Side-chain substitutions in a minibinder against a penicillinase repressor

The target is a penicillinase repressor from Bacteroidota, possibly one domain of it: MDIELTKAEEKVMKILWSIKKGAIRDVVARYEEPKPAYTTVATIMKILEGKKIVGRRPIANSHEYFPLVEKSEYTQGFLKSFMKKYFSNSFKHLVSEFSNKEAMSTKEMEELIEHFQQKIAEKDGNKKEGSEQNNQENK

The starting binder has 77 residues: SAEEARLEREIDELLKEMERLVDKYPGVPEELAEAVRFVRTQMEEFKFSARVLRLIKKFAKGLLEIIKEEVAEIEAQ

Modelled complex:
Amino acid sequence: MDIELTKAEEKVMKILWSIKKGAIRDVVARYEEPKPAYTTVATIMKILEGKKIVGRRPIANSHEYFPLVEKSEYTQGFLKSFMKKYFSNSFKHLVSEFSNKEAMSTKEMEELIEHFQQKIAEKDGNKKEGSEQNNQENK
Amino acid sequence: SAEEARLEREIDELLKEMERLVDKYPGVPEELAEAVRFVRTQMEEFKFSARVLRLIKKFAKGLLEIIKEEVAEIEAQ
């Protein structure tokens, strides 16, 4: 199942994956300045809960939220989706702009894309063999 | 290696600037924002040789240049 997150939703999830669980104020505290409003994060969290990407449980007079989807599962899907989505149209445009700016040759770009694809394929193979959780969470 | 660590830091600095611009200017096309997220995710999830890191750095520099052009257009309006 492909999990699609907006930029705002992804930011919340990255924080939640990092802290493992927390109330809305715990998530807000992890933003850089300027911090978002409490209600902004709360709204995003409700959306994520409706998508069944986060769960919640009561704690004292509030709620604690936690991920229902592993970071590695989302990450792999995002990388695959990006490569597939941009293969035909946006990738061609990006390649053209890089060539026009002489920032990167077409051959260098093709080599880089092959390395990206290889890394994604290697991780997909590891996922199929066992645990969904990758022990790289501290990075 | 020391070269890999240096390249990783340089790429991180490029990504931080791109992320700052994309956050500040909602008018930057979504495909550019997604490309920045893609590179960031690749750097978080995998380790690369110095050779590949040099390619990633070139790609990140080009991406930043494109984003700056978009920002300049937004500011000129």
């Amino acid at each position: 199942m492909d999990i699609e997150l907006t930029k705002a939703e992804e930011k919340v999830m990255k924080i939640l994956w990092s802290i493992k669980k927390g109330a809305i104020r715990d998530v807000v505290a992890r933003y850089e300045e300027p911090k978002p409003a409490y209600t902004t994060v709360a709204t995003i969290m409700k959306i994520l809960e409706g998508k069944k990407i986060v769960g919640r449980r009561p704690i004292a007079n509030s709620h604690e939220y936690f991920p229902l989807v592993e970071k590695s599962e989302y990450t792999q899907g995002f990388l695959k989706s990006f490569m597939k989505k941009y293969f035909s149209n946006s990738f061609k445009h990006l390649v053209s702009e890089f060539s026009n700016k002489e920032a990167m040759s077409t051959k260098e770009m093709e080599e880089l894309i092959e390395h990206f694809q290889q890394k994604i394929a290697e991780k997909d193979g590891n996922k199929k063999e066992g645990s969904e959780q990758n022990n790289q969470e501290n990075k | 290696s020391a070269e890999e660590a240096r390249l990783e830091r340089e790429i991180d600095e490029l990504l931080k600037e791109m992320e700052r611009l994309v956050d500040k200017y909602p008018g930057v096309p979504e495909e550019l924002a997604e490309a920045v997220r893609f590179v960031r995710t690749q750097m978080e999830e995998f380790k690369f040789s110095a050779r590949v890191l040099r390619l990633i750095k070139k790609f990140a520099k080009g991406l930043l240049e494109i984003i700056k052009e978009e920002v300049a257009e937004i500011e000129a309006q």

The site is largely helical. Binder helices 2 and 3 cover a hydrophobic target surface that includes Phe78, Leu79, Phe82, Phe98 and Phe116, bordered by charged residues such as Glu10, Lys85 and Lys123. All structures and binding effects here come from computation, not measurement. Each round is compared with the parent sequence, the best design up to that point.

Round 1 tests Ala35Thr + Gln42Met in binder helix 2, where Ala35 touches target Phe82 and Gln42 lies against target Leu79 and Phe116. For this variant, binding probably improves, and it becomes the parent sequence. Thr35 keeps Phe82, while Met42 adds target Ile120. Methionine plausibly suits this nonpolar pocket better than an amide, although neither substitution is tested alone.

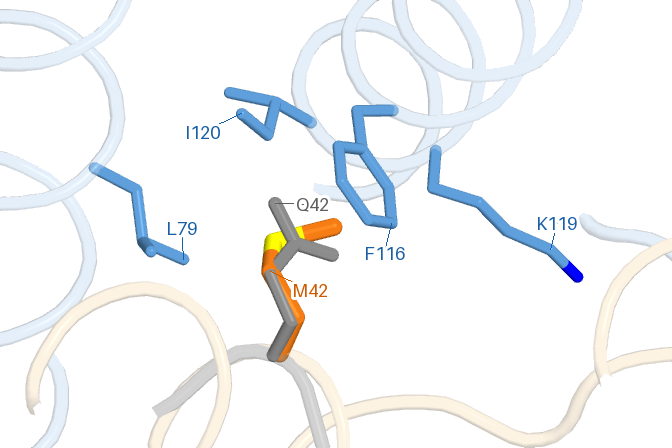
Gln42Met beside target Leu79, Phe116 and Ile120, with the old side chain gray, the new one orange and target residues blue. The close-ups each come from a single predicted structure, whose polar contacts are dashed; the discussion ignores those that don't recur across predictions.

Round 2 tests Glu34Arg + Glu44Asp in helix 2. Glu34 touches target Phe82 and forms a salt bridge with Lys85, while Glu44 has no lasting partner. In silico, the pair should leave affinity about the same, and the parent sequence stays. Arg34 keeps Phe82 without the bridge, and Asp44 remains free, suggesting that the bridge contributes little.

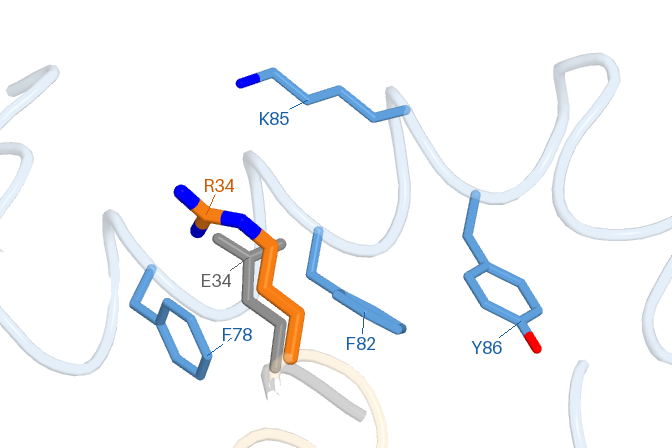
Glu34Arg near target Phe82, Lys85 and Tyr86.

Round 3 tests Ile66Met in helix 3, where isoleucine contacts target Glu97 and Phe98. When introduced into this binder, it has little effect on predicted binding and is not adopted. Met66 trades Glu97 for target Leu94 and keeps Phe98, so either nonpolar side chain appears adequate.

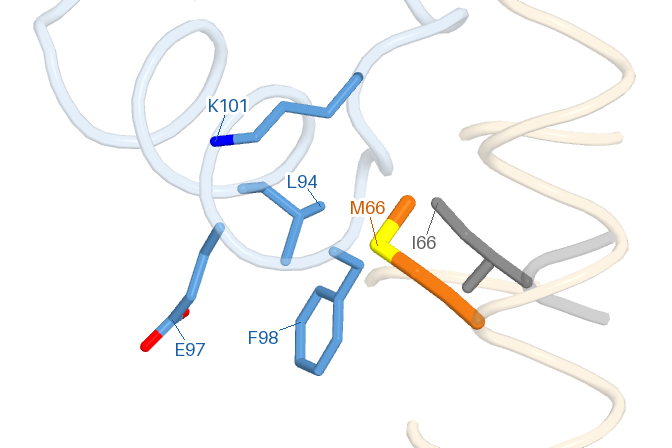
Ile66Met near target Leu94, Glu97 and Phe98.

Round 4 tests Lys47Glu + Phe48Tyr + Ile66Met. In the binder loop, the Lys47 backbone hydrogen-bonds to target Lys119 and Phe48 touches Phe116 and Lys119; Ile66 meets target Glu97 and Phe98. Binding probably improves, and all three substitutions enter the parent sequence. Glu47 keeps the backbone bond and pairs with target Lys139, Tyr48 adds His115, and Met66 adds Leu94. Binder Glu44 also gains a bridge to target Lys14. Because Ile66Met alone changes little, the loop substitutions may matter more, perhaps by placing an acid near target lysines.

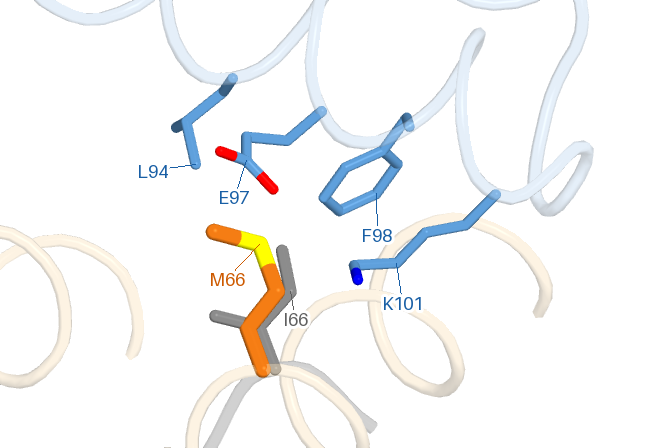
Ile66Met with target Leu94, Glu97, Phe98 and Lys101.

Round 5 tests Phe46His in the loop, where the ring rests against target Lys119 and Lys123. In silico, this should lower affinity, and it is discarded. His46 keeps both partners, but binder Phe38 loses target Ile120. A smaller, more polar ring may cover the aliphatic stems of the lysines less well.

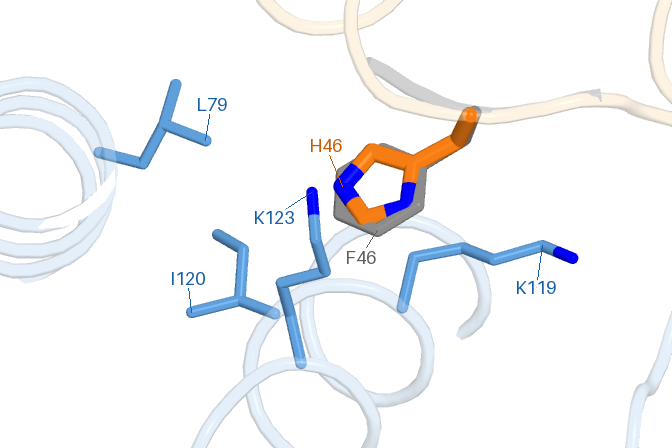
Phe46His beside target Lys119, Ile120 and Lys123.

Round 6 tests Met42Arg + Phe46Ile + Glu47Asp. Met42 sits among target Leu79, Phe116 and Ile120, Phe46 meets Lys119 and Lys123, and Glu47 engages Lys119 and Lys139. Together, the substitutions severely impair predicted binding and are dropped. The variant cannot be placed reliably on the target, so its contacts are unknown. Burying arginine in a nonpolar pocket is one plausible cause.

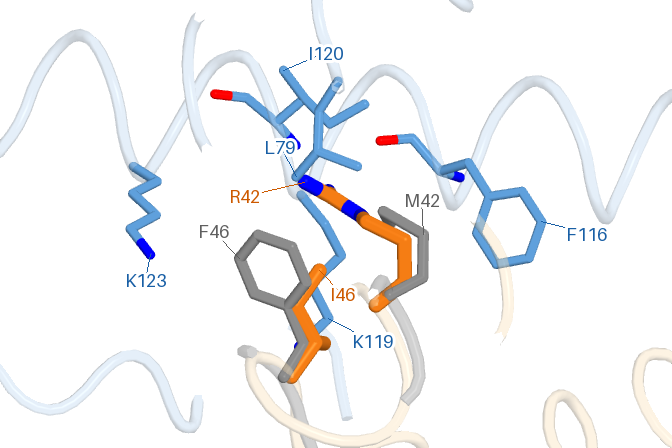
Met42Arg and Phe46Ile, laid onto the parent's pose, near target Leu79, Phe116, Lys119 and Ile120.

Round 7 tests Phe46Ile + Lys58Ser. Phe46 covers target Lys119 and Lys123, while Lys58 in helix 3 touches target Met104 and pairs with Glu108. Binding probably deteriorates, leaving the parent sequence in place. Ile46 loses Lys123, Ser58 loses Glu108, and binder residues 47 and 48 release target Lys119. Shortening either side chain could account for the decline.

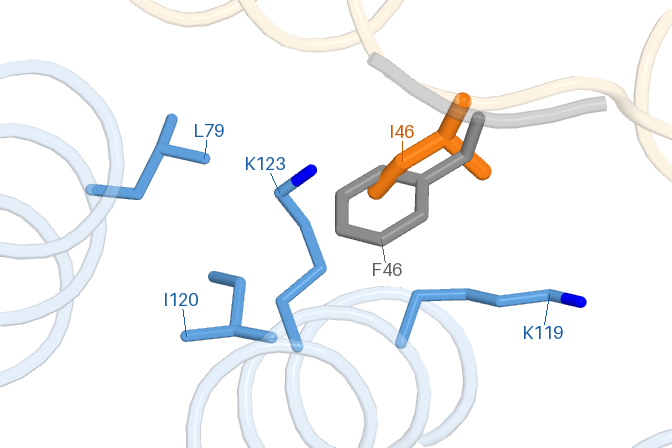
Phe46Ile near target Lys119 and Lys123.

Round 8 tests Phe38Ile + Ser49Thr. Phe38 in helix 2 reaches target Phe78, Leu79, Phe82, Met83, Phe116 and Ile120, and loop residue Ser49 hydrogen-bonds to the target Lys139 backbone. In silico, the pair should lower affinity, and it is set aside. Ile38 retains only Leu79, Phe82 and Met83, and Thr49 has no stable contact. Isoleucine may be too short to span the pocket, though the lost hydrogen bond could also contribute.

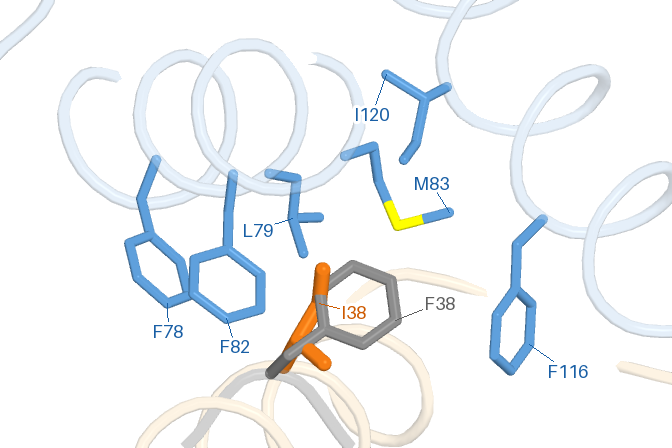
Phe38Ile among target Phe78, Leu79, Phe82 and Phe116.

Round 9 tests Met42Ile + Glu44Leu + Glu69Pro. Met42 contacts target Leu79, Phe116 and Ile120, while Glu44 and Glu69 pair with target Lys14 and Lys101, respectively. In this binder, the combination impairs predicted binding and is not kept. Ile42 touches only Phe116, and both bridges vanish. Proline may additionally disturb helix 3, but these effects cannot be separated.

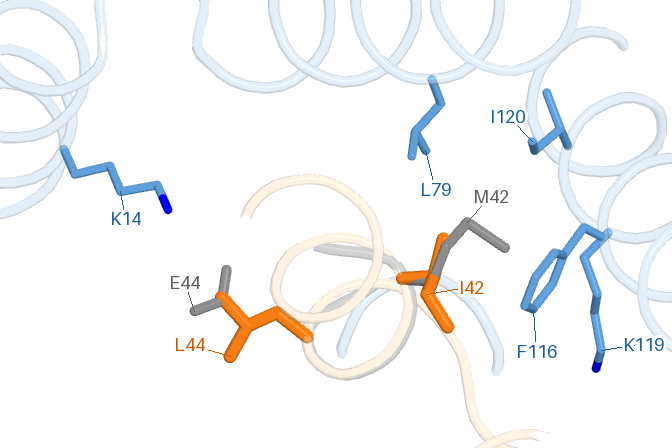
Met42Ile and Glu44Leu near target Lys14, Leu79, Phe116 and Ile120.

Round 10 tests Glu31Met early in helix 2, where glutamate lies against target Tyr86 and Ser90. Binding probably improves, and the variant becomes the parent sequence. Met31 contacts target Tyr86, Phe87 and Phe98. Binder Leu32 and Thr35 now also reach Phe98, and Phe38 reaches target Leu94, although Glu34 loses its bridge to Lys85. A flexible, uncharged side chain appears to fit this aromatic cluster better than a carboxylate.

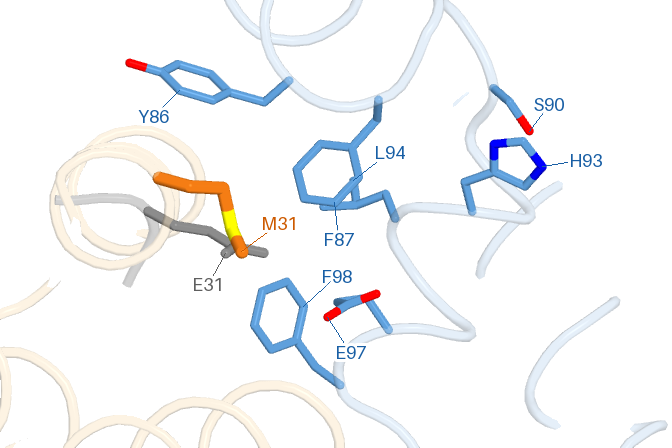
Glu31Met among target Tyr86, Phe87, Ser90 and Phe98.

Round 11 tests Thr35Ile + Phe38Asp + Met42Leu. Thr35 touches target Phe82 and Phe98, Phe38 lies among Leu79, Phe82, Leu94, Phe116 and Ile120, and Met42 shares that pocket. In silico, these substitutions should lower affinity sharply, and none is retained. The binder shifts, with Ile35 meeting target Tyr86, Asp38 bonding to Lys85 and Tyr86, and Leu42 lying against Phe78, Phe82 and Phe116. The move may reflect the cost of burying an aspartate.

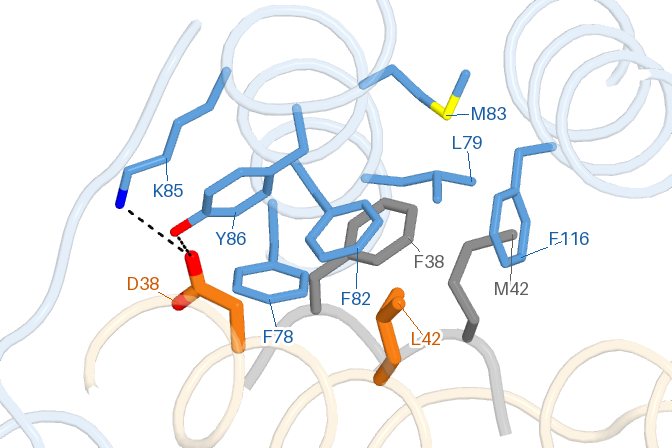
Phe38Asp and Met42Leu near target Phe78, Phe82, Lys85 and Tyr86.

Round 12 tests Glu45Phe in helix 2, where glutamate bridges to target Lys71 and Lys123 and touches Thr75. When introduced, it impairs predicted binding and is discarded. Phe45 keeps only Thr75, and binder Met31 and Leu32 lose target Phe98. A position between lysines likely favors negative charge over added hydrophobic surface.

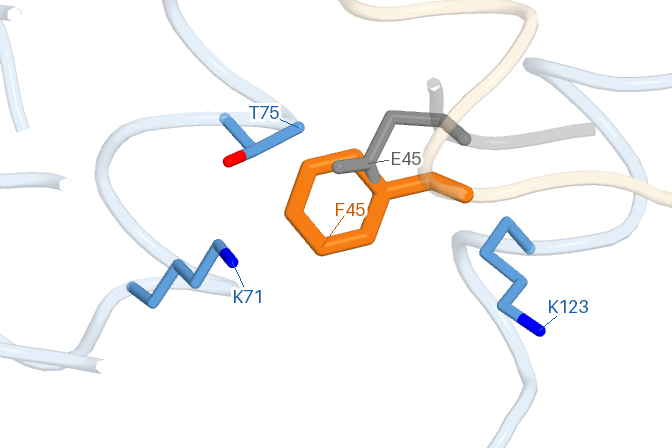
Glu45Phe beside target Lys71, Thr75 and Lys123.

Round 13 tests Arg37Gln in helix 2. The arginine pairs with target Glu10, hydrogen-bonds to Tyr74 and the Leu5 backbone, and rests on Phe78. Binding probably deteriorates, so the parent sequence stays. Gln37 keeps Tyr74 and Phe78, but offers Glu10 a neutral hydrogen bond and misses Leu5. Both charge and reach may matter here.

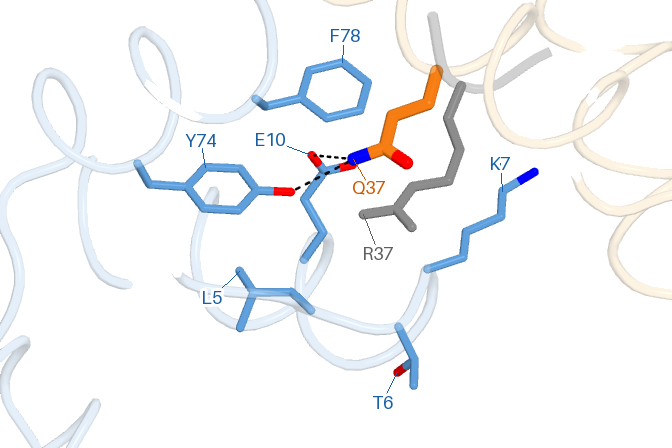
Arg37Gln near target Leu5, Glu10, Tyr74 and Phe78.

Round 14 tests Glu30Met in helix 2, where glutamate pairs with target Lys85 and hydrogen-bonds to Tyr86. In silico, this should lower affinity, and it is not adopted. Met30 only grazes Tyr86, and binder Met31 loses target Phe87 and Phe98. Unlike its neighbor, position 30 appears to depend on polar bonds that methionine cannot supply.

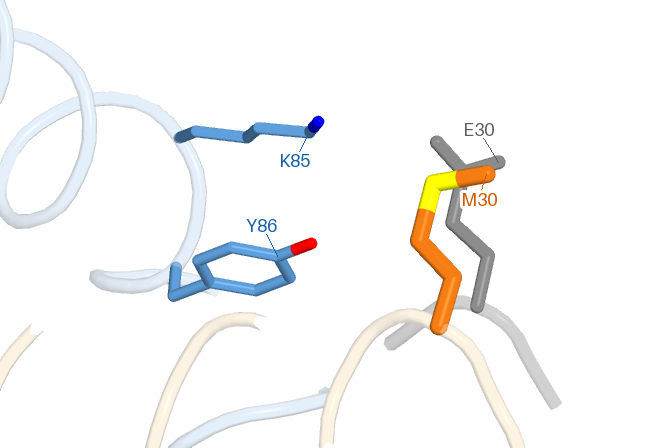
Glu30Met beside target Lys85 and Tyr86.

Round 15 tests Glu34Arg + Leu63Phe. Glu34 now touches target Phe82 and Tyr86, and Leu63 in helix 3 touches target Phe98. The pair impairs predicted binding and is dropped. Arg34 keeps the same partners and Phe63 adds Leu94, but binder Met31 and Leu32 lose Phe98. Since Arg34 is tolerated in round 2, crowding by Phe63 is plausible, although the parent differs and that contact loss also follows unrelated substitutions.

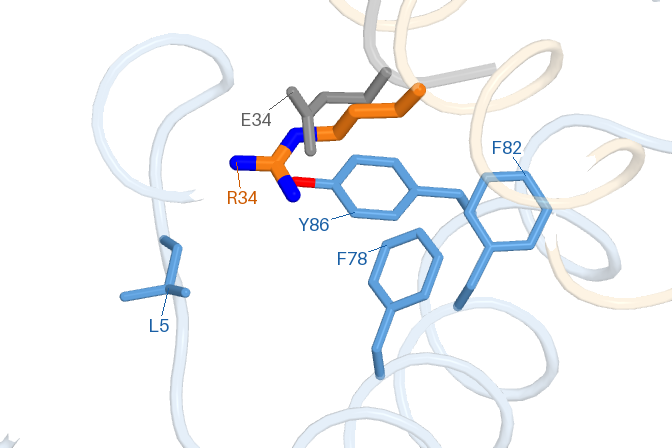
Glu34Arg near target Phe78, Phe82 and Tyr86.

Round 16 tests Met31Glu + Arg37Lys. Met31 contacts target Tyr86, Phe87 and Phe98, while Arg37 engages Leu5, Glu10, Tyr74 and Phe78. Binding probably deteriorates, and the parent sequence is unchanged. Glu31 keeps only Tyr86, and Lys37 preserves the Glu10 bridge but loses the Leu5 backbone. Reversing round 10 could explain the result, so the cost of lysine is uncertain.

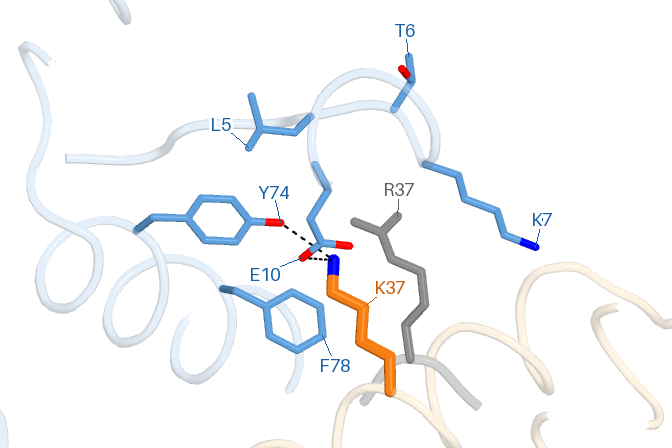
Arg37Lys near target Leu5, Glu10, Tyr74 and Phe78.

Round 17 tests Glu34Lys + Phe38Leu + Met42Leu. Glu34 touches target Phe82 and Tyr86, and Phe38 and Met42 share Leu79, Phe116 and Ile120. In silico, this combination should lower affinity greatly, and it is rejected. Lys34 loses Tyr86, Leu42 keeps methionine's partners, and Leu38 reaches only target Phe82 and Met83. An underfilled pocket at position 38 is a likely contributor.

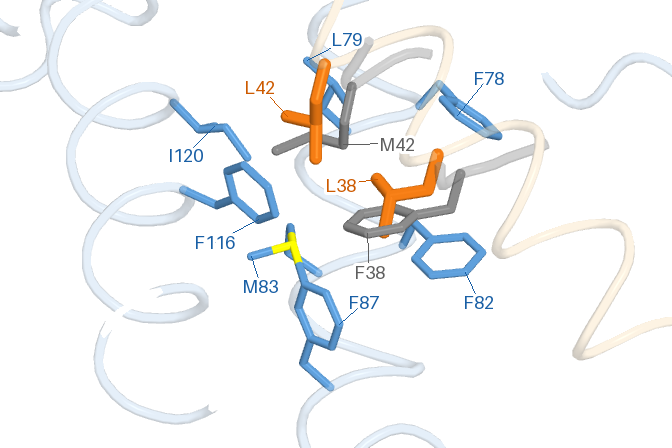
Phe38Leu and Met42Leu among target Leu79, Phe82, Met83 and Phe116.

Round 18 tests Phe38Leu + Leu55Val. Phe38 spans the central pocket, and Leu55 in helix 3 contacts target Glu108, Glu111 and Leu112. Together, they strongly impair predicted binding and are not retained. Leu38 touches only target Phe82, and Val55 only Leu112. Every variant lacking Phe38 fares worse, suggesting that its large ring matters, although it is never replaced alone.

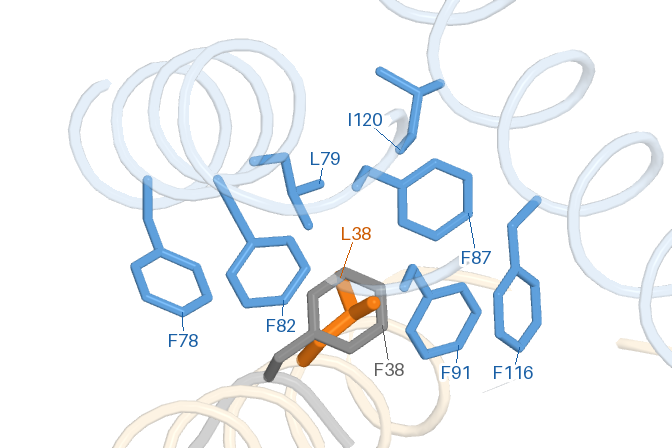
Phe38Leu near target Leu79, Phe82, Phe116 and Ile120.

Round 19 tests Leu32Val in helix 2, where leucine touches target Phe98. Binding probably deteriorates, and the parent sequence stays. Val32 has no persistent contact, and binder Met31 also loses Phe98. Valine may be too short, and its branching suits a helix less well.

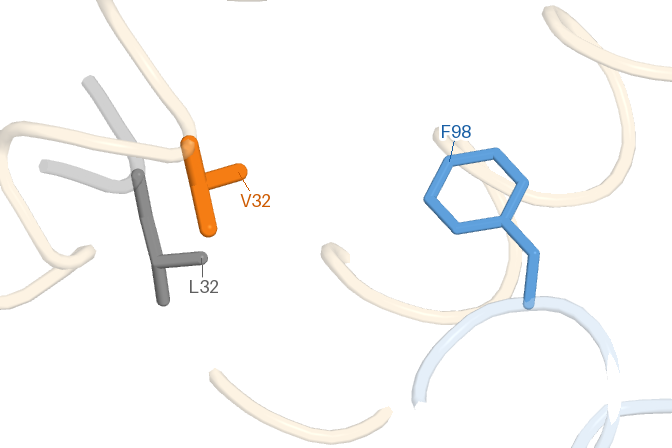
Leu32Val beside target Phe98.

The best design comes from round 10 and carries Glu31Met + Ala35Thr + Gln42Met + Lys47Glu + Phe48Tyr + Ile66Met. Its predicted binding is far better than that of the starting binder, and its interface is modelled with confidence.

The final sequence is: SAEEARLEREIDELLKEMERLVDKYPGVPEMLAETVRFVRTMMEEFEYSARVLRLIKKFAKGLLEMIKEEVAEIEAQ

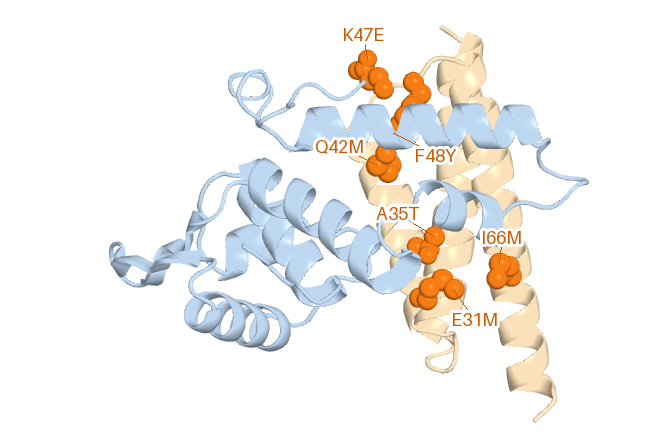
The final complex, with the target pale blue, the binder pale orange and side chains that differ from the start as orange spheres.

Against this target, the predictions favor a well-filled hydrophobic center. Binder Phe38 and Met42 occupy the pocket around target Leu79, Phe116 and Ile120, while Met31 and Leu32 reach target Phe98. Binder Leu55 and Phe59 cover target Leu112, and Phe46 lies along target Lys119 and Lys123. At the rim, they favor complementary charge: binder Arg37 facing target Glu10, Glu30 facing Lys85, and Glu45 between Lys71 and Lys123. Position 66 appears to accept isoleucine or methionine. The changes to avoid, on these predictions, are charges at positions 31, 38 or 42, smaller side chains at 32, 38 or 46, and uncharged replacements at 30, 37 or 45, with the evidence at 38 and 42 resting on combined substitutions.